Side-chain substitutions in a nanobody directed at an FBD domain-containing protein

The target is an FBD domain-containing protein from Solanoideae, possibly a single domain of it: MILIIVFSSKLLSARIVPNGQPSTLNCLWHLYLDVNFSKMGQISNVLQLIESSPNLRKLRISVHHHGTSDNAEAILKYLDTPSCLEQPLDKLEHVAINSFSSSKTELLFVKLLLSHTPSLLKMCIDQLADIDVDIALELMRFPRASPRAELFYSRITL

The starting binder is a 126-residue nanobody: QVQLVESGGGSVQAGGSLRLSCAASGNTSSIKVLGWFRQAPGKEREGVAALSSSGDSTYYADSVKGRFTVSLDNAKNTVYLQMNSLKPEDTALYYCAAMALRRSRTTGRLELVEYWGQGTQVTVSA

Co-folded model of the target and the binder:
């Protein structure tokens, strides 16, 4: 059975597990999220949702750029914390990130995913701005848990 | 398509030097990034040194700064890694890698796509 769930940025601001008890979403194979990486609560909810989905095979993130921003330094410190994603995502094979802006938080999130996805086959990163060779170099050098992973970095066509 | 072929690996004692070469062939004008990566047994692949094909940007891992030098010979389409003051910790399989522009057949978009060599072994004995 394939289950596809789409969460808006509004739903990601609400607690998915309101009583604080962890739950395992064994039926989630495909997850499609709209995430604002300037919001600590949305980032933490994404990571909690992904970690609670042990059978996840496909992750698609559309980066949302509107609204107020939380403290970027605090978000970066949180993402650099070992406990923010403790378990590897053993079945995740495909990641797509759309509307990428190459912010430090977005890059650190990509780095975190690459190091925790041992079965990853393909990561596609699409951005609005022109391809930036320095960003491409940075993405390429991130450590990868999957030696088979292929990275694609492109510009969204207007 | 781009093909990458490494050479120059081998065994050396600590303190020694090696020079790795990576010859690029095929659609080499599409290459925007070239570099060297390494993978030690039981560890993840890590970036060692890289440069943009224009020469405007370079990268060195902190562990190799001052000891390794990456360079590009545009006439030969060859990237080099000069490795000096080698340590046992430098023992790894060294890969040449590039990102090159192509137009996707499916979407028509310009994308940077990765190309990897087969790797060349470097072994540094104490």
């Amino acid at each position: 059975m394939i289950l596809i769930i789409v969460f808006s940025s509004k739903l990601l601001s609400a607690r998915i597990v309101p009583n604080g008890q962890p739950s395992t979403l064994n039926c989630l194979w495909h997850l499609y999220l709209d995430v604002n990486f300037s919001k600590m609560g949305q980032i933490s909810n994404v990571l909690q949702l992904i970690e609670s989905s042990p059978n996840l095979r496909k992750l698609r993130i559309s980066v949302h750029h509107h609204g107020t921003s939380d403290n970027a330094e605090a978000i970066l410190k949180y993402l650099d914390t070992p406990s923010c994603l403790e378990q590897p995502l053993d079945k995740l094979e495909h990641v797509a990130i759309n509307s990428f802006s190459s912010s430090k938080t977005e890059l650190l999130f990509v780095k975190l995913l690459l190091s925790h996805t041992p079965s990853l086959l393909k990561m596609c990163i699409d951005q609005l701005a022109d391809i930036d060779v320095d960003i491409a170099l940075e993405l390429m050098r991130f450590p990868r848990a999957s030696p088979r992973a292929e990275l694609f970095y492109s510009r969204i066509t207007l | 398509q781009v093909q990458l072929v490494e050479s120059g690996g081998g065994s050396v004692q600590a303190g020694g030097s090696l020079r790795l070469s990576c010859a690029a062939s095929g659609n080499t004008s599409s290459i925007k990034v070239l570099g060297w990566f390494r993978q030690a047994p039981g560890k993840e692949r890590e970036g060692v040194a890289a440069l943009s094909s224009s020469g405007d940007s370079t990268y060195y891992a902190d562990s190799v700064k001052g000891r390794f030098t990456v360079s590009l010979d545009n006439a030969k389409n060859t990237v080099y890694l000069q490795m000096n003051s080698l340590k046992p910790e430098d023992t790894a399989l060294y890969y040449c890698a590039a990102m090159a522009l192509r137009r996707s057949r499916t979407t028509g978009r310009l994308e940077l796509v990765e190309y990897w060599g087969q790797g060349t072994q470097v072994t540094v004995s104490a």

Residues are numbered sequentially along each chain, without an antibody numbering scheme. All structures and binding outcomes here are computer predictions, and none is measured.

The site has two parts. On a helical face, the target's Val133, Ala136, Leu137 and Met140 form a nonpolar patch flanked by Asp134 and Arg141, with Arg144 in the loop beyond. Beside it, a strand runs from Glu150 to Arg155 and leads into the terminal Ile156 and Thr157. The starting binder meets the helix with Val33 of CDR1, Ser57 and Tyr59 of CDR2, Met99 of CDR3 and the framework's Phe37. Its CDR3 residues 111 to 114 lie along the strand.

Trial 1. Val33→Ile probably gives a better binder than the starting design. Val33, in CDR1, rests against the target's Leu137 alone, whereas isoleucine also reaches Val133 and Ala136. The extra methylene group appears to cover more of the nonpolar patch while preserving the branched shape of valine. Ile33 is carried forward.

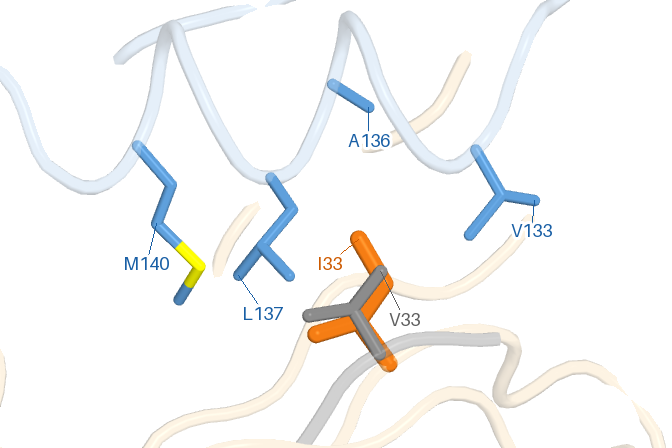
Val33→Ile beside the target's Val133, Ala136, Leu137 and Met140, with the old side chain gray, the new one orange and target residues blue. The close-ups each come from a single predicted structure, whose polar contacts are dashed; the discussion ignores those that don't recur across predictions.

Trial 2. The predicted effect of Arg102→Gly and Glu111→Asp on binding, judged against the best design so far, is a large reduction. In CDR3, Arg102 grazes the target's Phe152, and glycine makes no lasting contact. Asp111 hydrogen-bonds to the target's Ser154, against which glutamate merely rested, while the binder's Glu114 loses touch with Met140. Glycine may loosen the loop, but neither substitution can be blamed separately. Both are dropped.

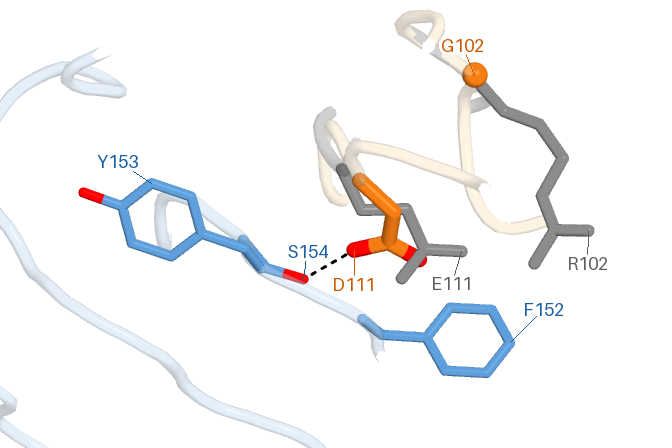
Glu111→Asp and Arg102→Gly, with the target's Phe152, Tyr153 and Ser154.

Trial 3. With Arg105→Ser and Leu110→Asp, the design roughly matches the best design so far in predicted binding. CDR3 position 105 has no stable contact with either side chain. Leu110 brushes the target's Ile131, Ser154 and Arg155, and Asp110 instead forms a hydrogen bond with Arg155, backbone to backbone. Neither original side chain seems to contribute much, and the pair is not adopted.

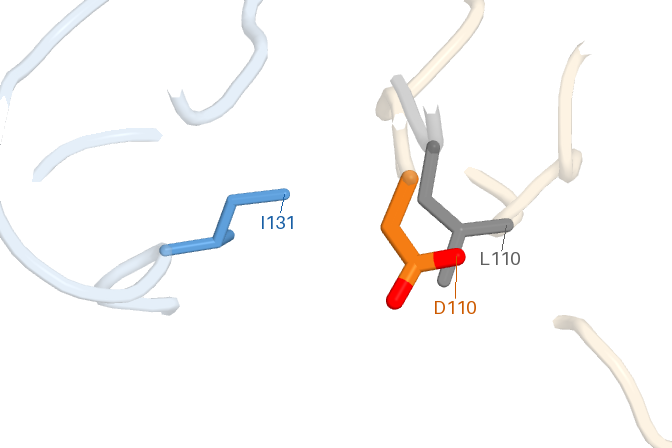
Leu110→Asp, with the target's Ile131.

Trial 4. The effect of Glu114→Asp on predicted binding is strongly negative. Glu114, in CDR3, forms a salt bridge with the target's Arg144, hydrogen-bonds to the backbone of Leu151, and lies against Leu151 and Met140. Aspartate, one carbon shorter, retains everything except the Met140 contact. Reduced reach may matter in the loop as it stands, although one lost contact hardly explains so large a fall. Glu114 stays.

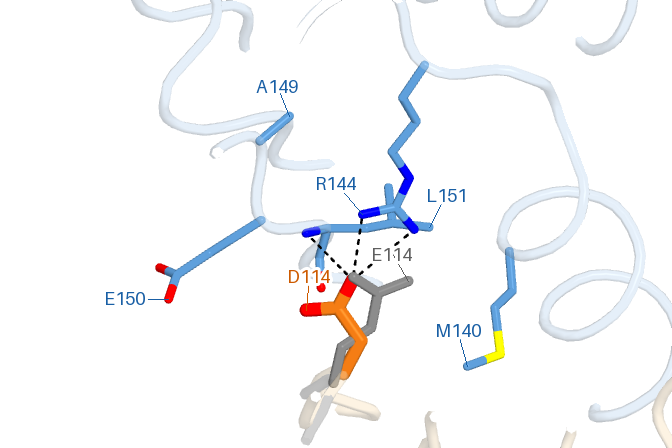
Glu114→Asp, with the target's Met140, Arg144 and Leu151.

Trial 5. Here Arg109→Met is examined. Binding is predicted to be diminished by it. This CDR3 arginine forms a salt bridge with the target's Asp126 in the starting model, but in the present comparison it only skims Arg155 and Thr157. Methionine makes equally faint contact with Arg155 and Ile156. The contacts say little, though this exposed end of the strand may prefer a side chain that readily forms hydrogen bonds. Arg109 is retained.

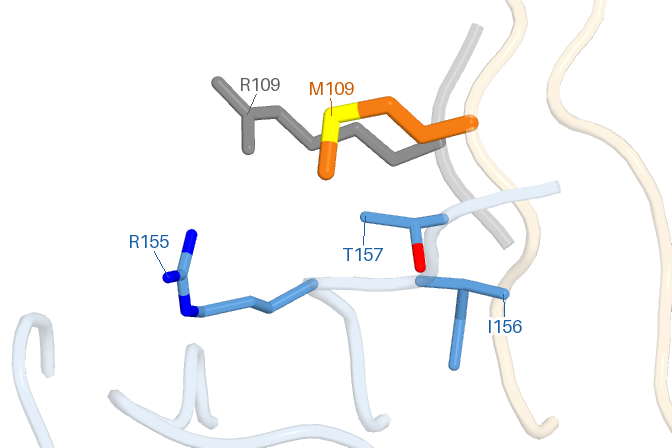
Arg109→Met, with the target's Arg155, Ile156 and Thr157.

Trial 6. Ile33→Trp together with Ser57→Ala probably gives a worse binder. Tryptophan hydrogen-bonds to the backbone of the target's Val133 and leans on Val133, Asp134 and Leu137, but gives up isoleucine's contact with Ala136. In CDR2, alanine lacks the hydroxyl through which Ser57 bonds to Asp134. A poorer fit of the broad ring, the missing hydroxyl, or both could be responsible. Neither substitution is kept.

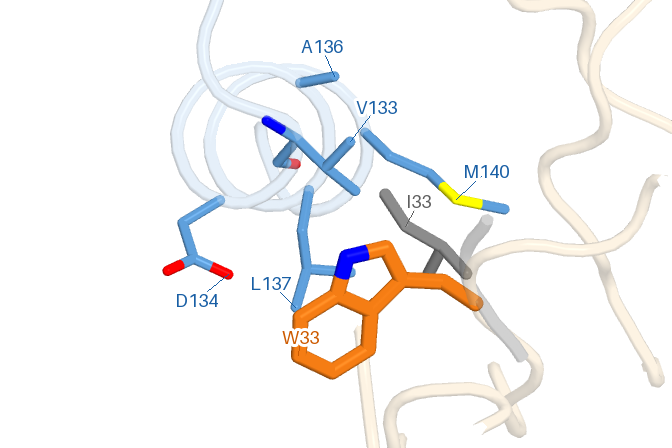
Ile33→Trp, with the target's Val133, Asp134, Ala136 and Leu137.

Trial 7. Judged against the best design so far, Lys32→Glu and Leu112→Ile bring a large reduction in predicted binding. Lys32, in CDR1, only just reaches the target's Val133. Leu112, in CDR3, nestles against Ile131 and Tyr153 and pairs its backbone with that of Tyr153. The variant cannot be placed reliably on the target, so its contacts are unknown. Branching closer to the backbone at 112 could disturb the fit, as could the charge reversal at 32. Both are discarded.

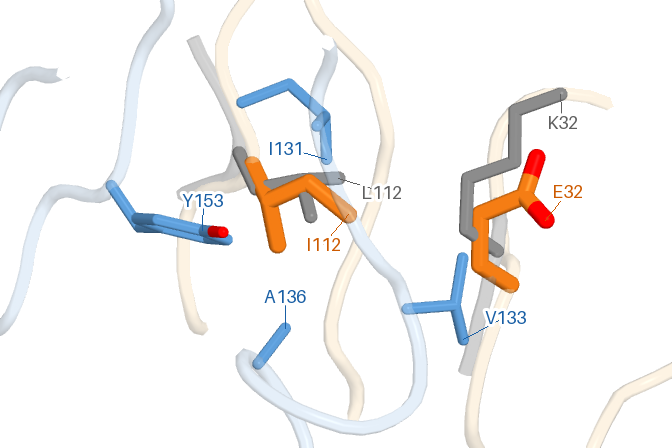
Leu112→Ile and Lys32→Glu, with the target's Ile131, Val133, Ala136 and Tyr153.

Trial 8. Carrying Leu110→Arg and Glu114→Asn, the design is predicted to underperform the best design so far by a wide margin. Arg110 makes the same glancing contacts as leucine. Asn114 stays against the target's Leu151 and pairs with its backbone, but leaves Met140 and replaces the salt bridge to Arg144 with a hydrogen bond. Elsewhere, the binder's Ile33 gains Met140, Arg45 gains Pro147, and Ala50 loses Leu137. Removing the negative charge opposite Arg144 is a plausible cause, though an added positive charge near the target's Arg155 may contribute. The pair is dropped.

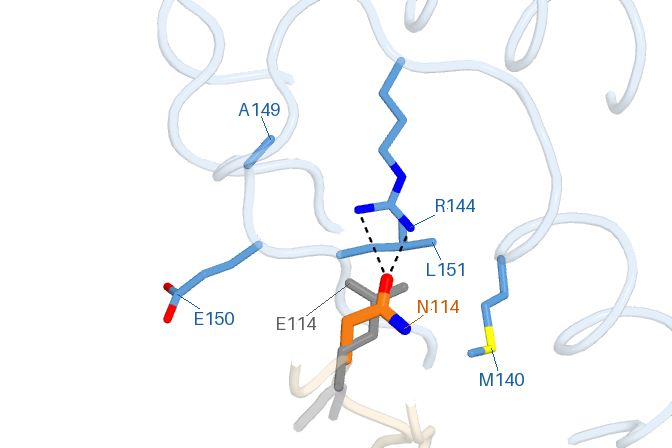
Glu114→Asn, with the target's Met140, Arg144 and Leu151.

Trial 9. The effect of Ala98→Ser on predicted binding is about neutral. At the base of CDR3, both side chains have only marginal contact with the target's Met140. The added hydroxyl seems to be accommodated without finding a partner on the target. Ala98 stays.

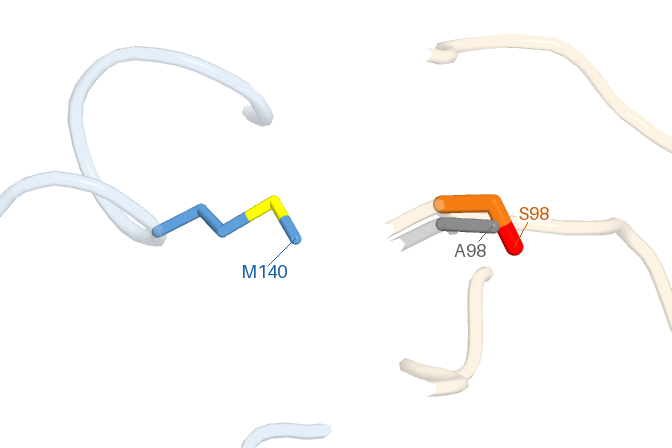
Ala98→Ser, with the target's Met140.

Trial 10. This trial examines Glu111→Gly. Binding is predicted to be enhanced by it. Glu111 lies against the target's Ser154, whereas glycine lightly touches Ile131 and the stretch from Phe152 to Ser154. The binder's Leu112 also loses its packing against Tyr153, so the contacts do not account for the gain. Glycine may let the CDR3 backbone settle more easily along the strand, or shedding the carboxylate may spare the cost of stripping water from it. Gly111 joins Ile33 in the best design so far.

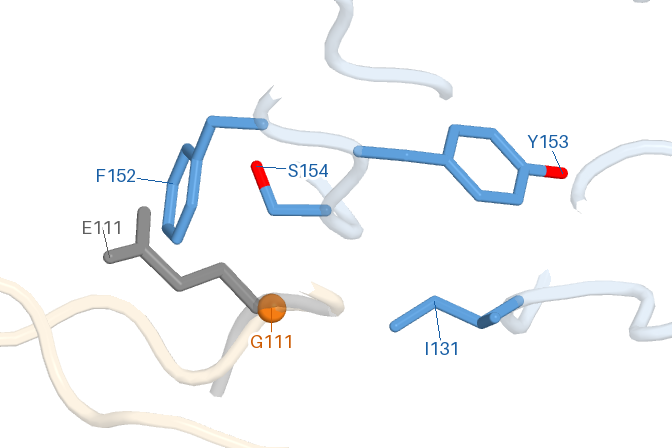
Glu111→Gly, with the target's Ile131, Phe152, Tyr153 and Ser154.

Trial 11. Met99→Val probably gives a much worse binder. Met99, in CDR3, spans the target's Ala136 and Met140, and valine reaches only Met140. Although the binder's Leu112 gains a contact with Val133, Ile33 loses Ala136, Ala50 loses Leu137, and Ser57 loses its hydrogen bond to Asp134. The long, flexible methionine apparently helps seat the binder across the whole helical face, which a short branched side chain does less well. Met99 is retained.

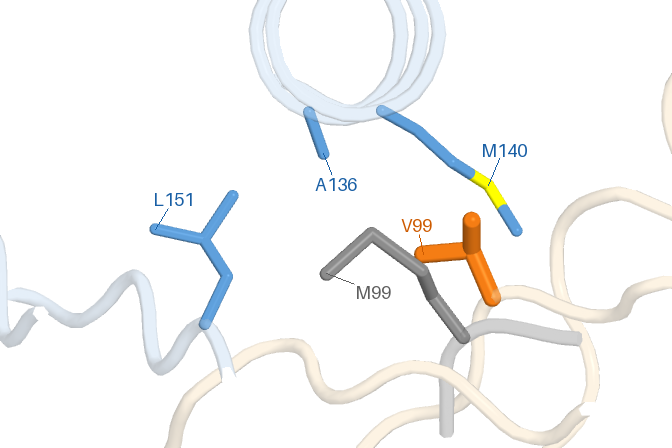
Met99→Val, with the target's Ala136, Met140 and Leu151.

Trial 12. The expected effect of Ile33→His and Ser104→Tyr on binding, relative to the best design so far, is a large reduction. Histidine keeps the contacts with the target's Val133 and Leu137 but misses Ala136, and the bond between the binder's Ser57 and Asp134 disappears. In CDR3, Tyr104 rests on Phe152 as serine does. Both rings tried at 33 lose Ala136, which suggests that an aliphatic shape fits better, although neither was tried alone. Both substitutions are set aside.

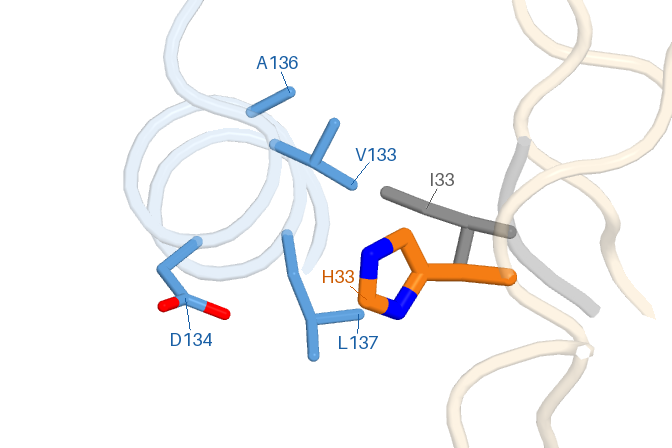
Ile33→His, with the target's Val133, Asp134, Ala136 and Leu137.

Trial 13. With Arg109→Asn and Glu114→Asp, the design is predicted to outperform the best design so far by a wide margin. Arg109 here forms a salt bridge with the target's Asp126. Asparagine gives that up, hydrogen-bonds to Ser154 and the backbone of Thr157, and lies against Arg155 and Ile156. Its neighbors Gly108 and Leu110 gain backbone hydrogen bonds to Thr157 and Arg155, respectively. Asp114 loses Met140 but preserves the Arg144 salt bridge and adds hydrogen bonds to the Leu151 backbone, while the binder's Val113 releases Phe152. CDR3 thus appears to pair with a longer stretch of the strand. The same Glu114→Asp fared far worse alone in trial 4, so its effect may depend on Asn109 or Gly111, or Asn109 may outweigh it. Both substitutions are carried forward.

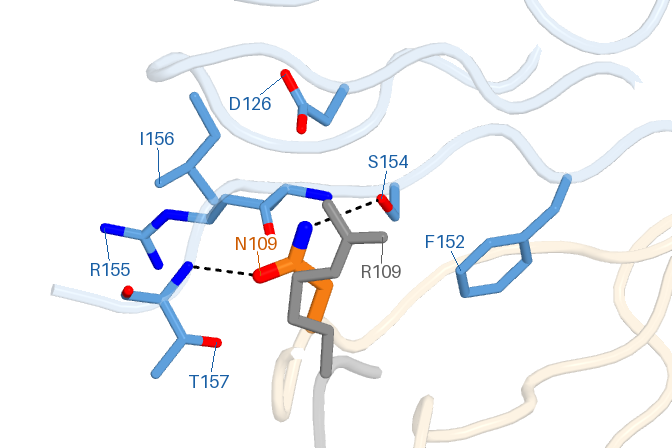
Arg109→Asn, with the target's Asp126, Ser154, Arg155, Ile156 and Thr157.

Trial 14. The effect of Gly111→Lys and Asp114→Gly on predicted binding is strongly negative. Gly111 sits lightly against the target's Phe152, Tyr153 and Ser154, while Asp114 engages Arg144 and Leu151. No dependable arrangement of the complex emerges for the variant. Lysine adds bulk close to the strand and glycine removes the partner of Arg144, so either could unsettle the loop. Neither is kept.

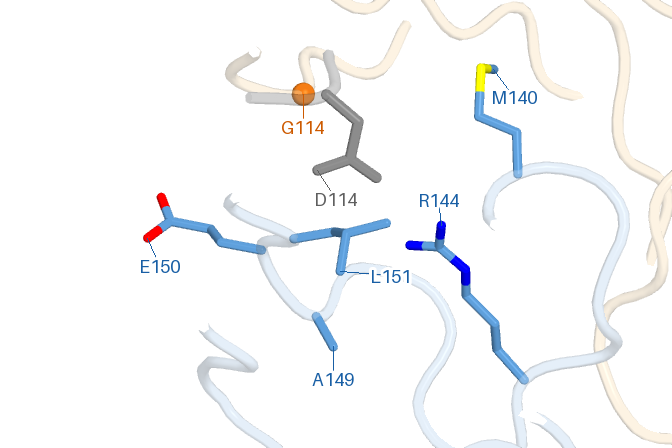
Asp114→Gly, with the target's Met140, Arg144 and Leu151.

Trial 15. Here Asp114→Pro is examined. Binding is predicted to be greatly diminished by it. The salt bridge to the target's Arg144 and the hydrogen bonds to Leu151 vanish, leaving a faint touch on Leu151. The binder's Val113 shifts from Glu150 to Phe152, and Asn109 loses its bond to Ser154. Proline has neither a charge nor a backbone NH, so it probably undoes the ion pair and the local strand pairing together. Asp114 stays.

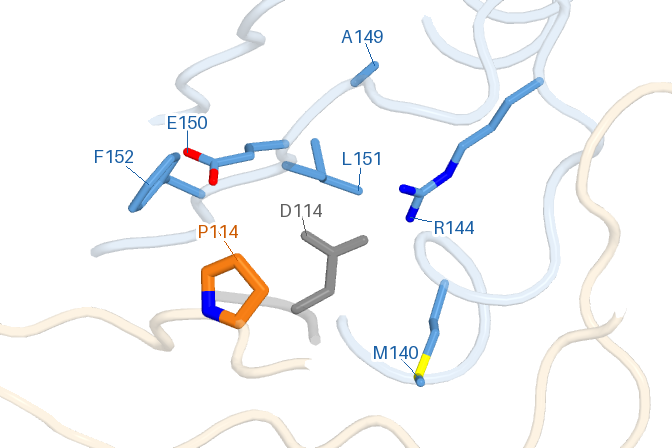
Asp114→Pro, with the target's Arg144, Glu150, Leu151 and Phe152.

Trial 16. Ser57→Gln together with Arg103→Tyr probably gives a worse binder. Glutamine preserves the hydrogen bond to the target's Asp134, while in CDR3 tyrosine loses arginine's slight contact with Thr157. The binder's Arg45 gains a hydrogen bond to the Pro147 backbone, but Ala50 leaves Leu137 and Trp116 leaves Met140. The longer side chain at 57 may nudge the binder away from the helix, though its effect cannot be separated from that of Tyr103. The pair is dropped.

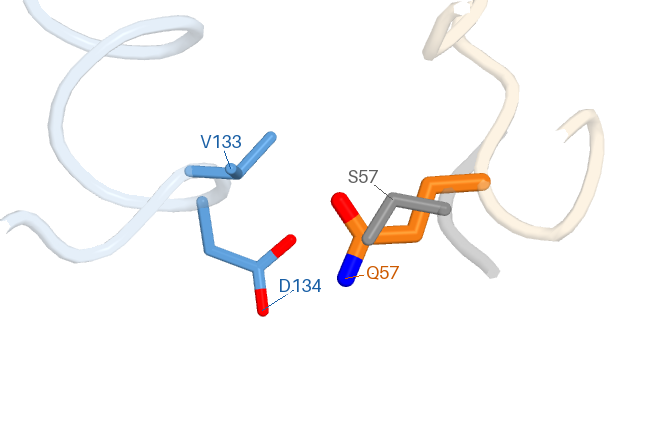
Ser57→Gln, with the target's Val133 and Asp134.

Trial 17. The predicted effect of Ala97→Leu on binding, judged against the best design so far, is a large reduction. Ala97, at the base of CDR3, grazes the target's Met140, whereas the larger leucine makes no persistent contact. The framework's Trp116 loses its hold on Met140, and relief of a like-charge approach between the binder's Arg45 and the target's Arg144 does not compensate. Leucine may crowd the nanobody's own packing and displace residues that face the target. Ala97 is retained.

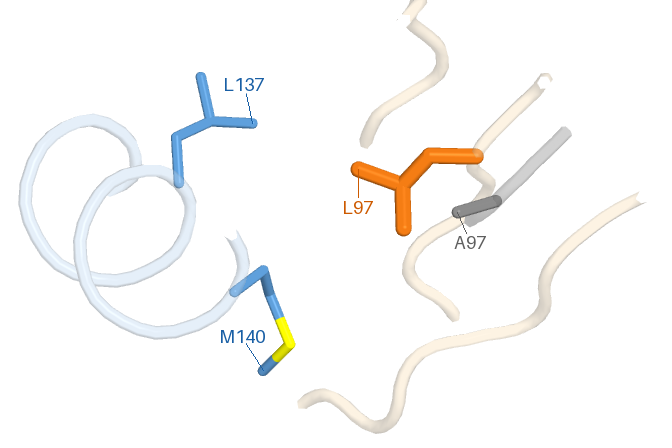
Ala97→Leu, with the target's Leu137 and Met140.

The best design overall is that of trial 13, which carries Val33→Ile, Arg109→Asn, Glu111→Gly and Glu114→Asp. It is predicted to bind far better than the starting design, and its interface is modelled with confidence.

Its sequence is: QVQLVESGGGSVQAGGSLRLSCAASGNTSSIKILGWFRQAPGKEREGVAALSSSGDSTYYADSVKGRFTVSLDNAKNTVYLQMNSLKPEDTALYYCAAMALRRSRTTGNLGLVDYWGQGTQVTVSA

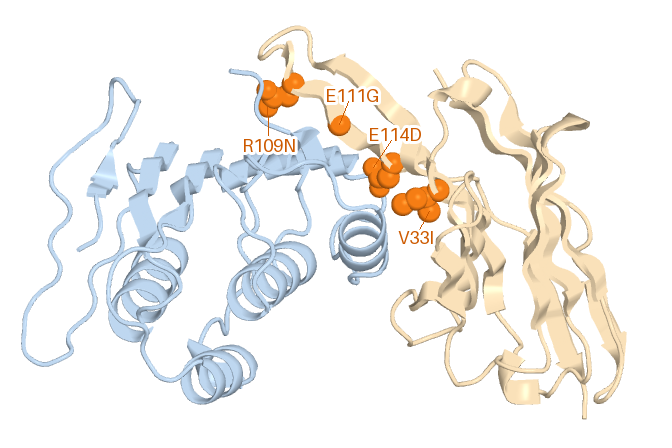
The whole final complex, with the target pale blue, the binder pale orange and the side chains that differ from the start as orange spheres.

On the target's helix, the predictions favor close nonpolar packing. The binder needs a medium-sized aliphatic residue such as Ile33 over Val133, Ala136 and Leu137, and a long, flexible one such as Met99 across Ala136 and Met140. Phe37, Ala50, Tyr59 and Trp116 complete this surface, and the small hydroxyl side chain of Ser57 meets Asp134 at its rim.

Along the target's strand, they favor a CDR3 that pairs backbone to backbone, through the binder's residues 110, 112 and 114 with the target's Arg155, Tyr153 and Leu151. The preferred combination has a short polar amide at 109, glycine at 111, leucine at 112 against Ile131, and an acid at 114 opposite Arg144, with the better length of that acid apparently depending on the surrounding loop. The binder's Arg102 adds a salt bridge to Glu150, though it also lies near the like-charged Lys122.

The predictions argue against bulk at 97, valine at 99, methionine at 109 and proline at 114. Rings at 33 and other uncharged residues at 114 also fare poorly, but only in paired substitutions, so that evidence is less direct. An added hydrogen bond does not by itself ensure a predicted gain, and the favored designs keep both the helical packing and the strand pairing intact.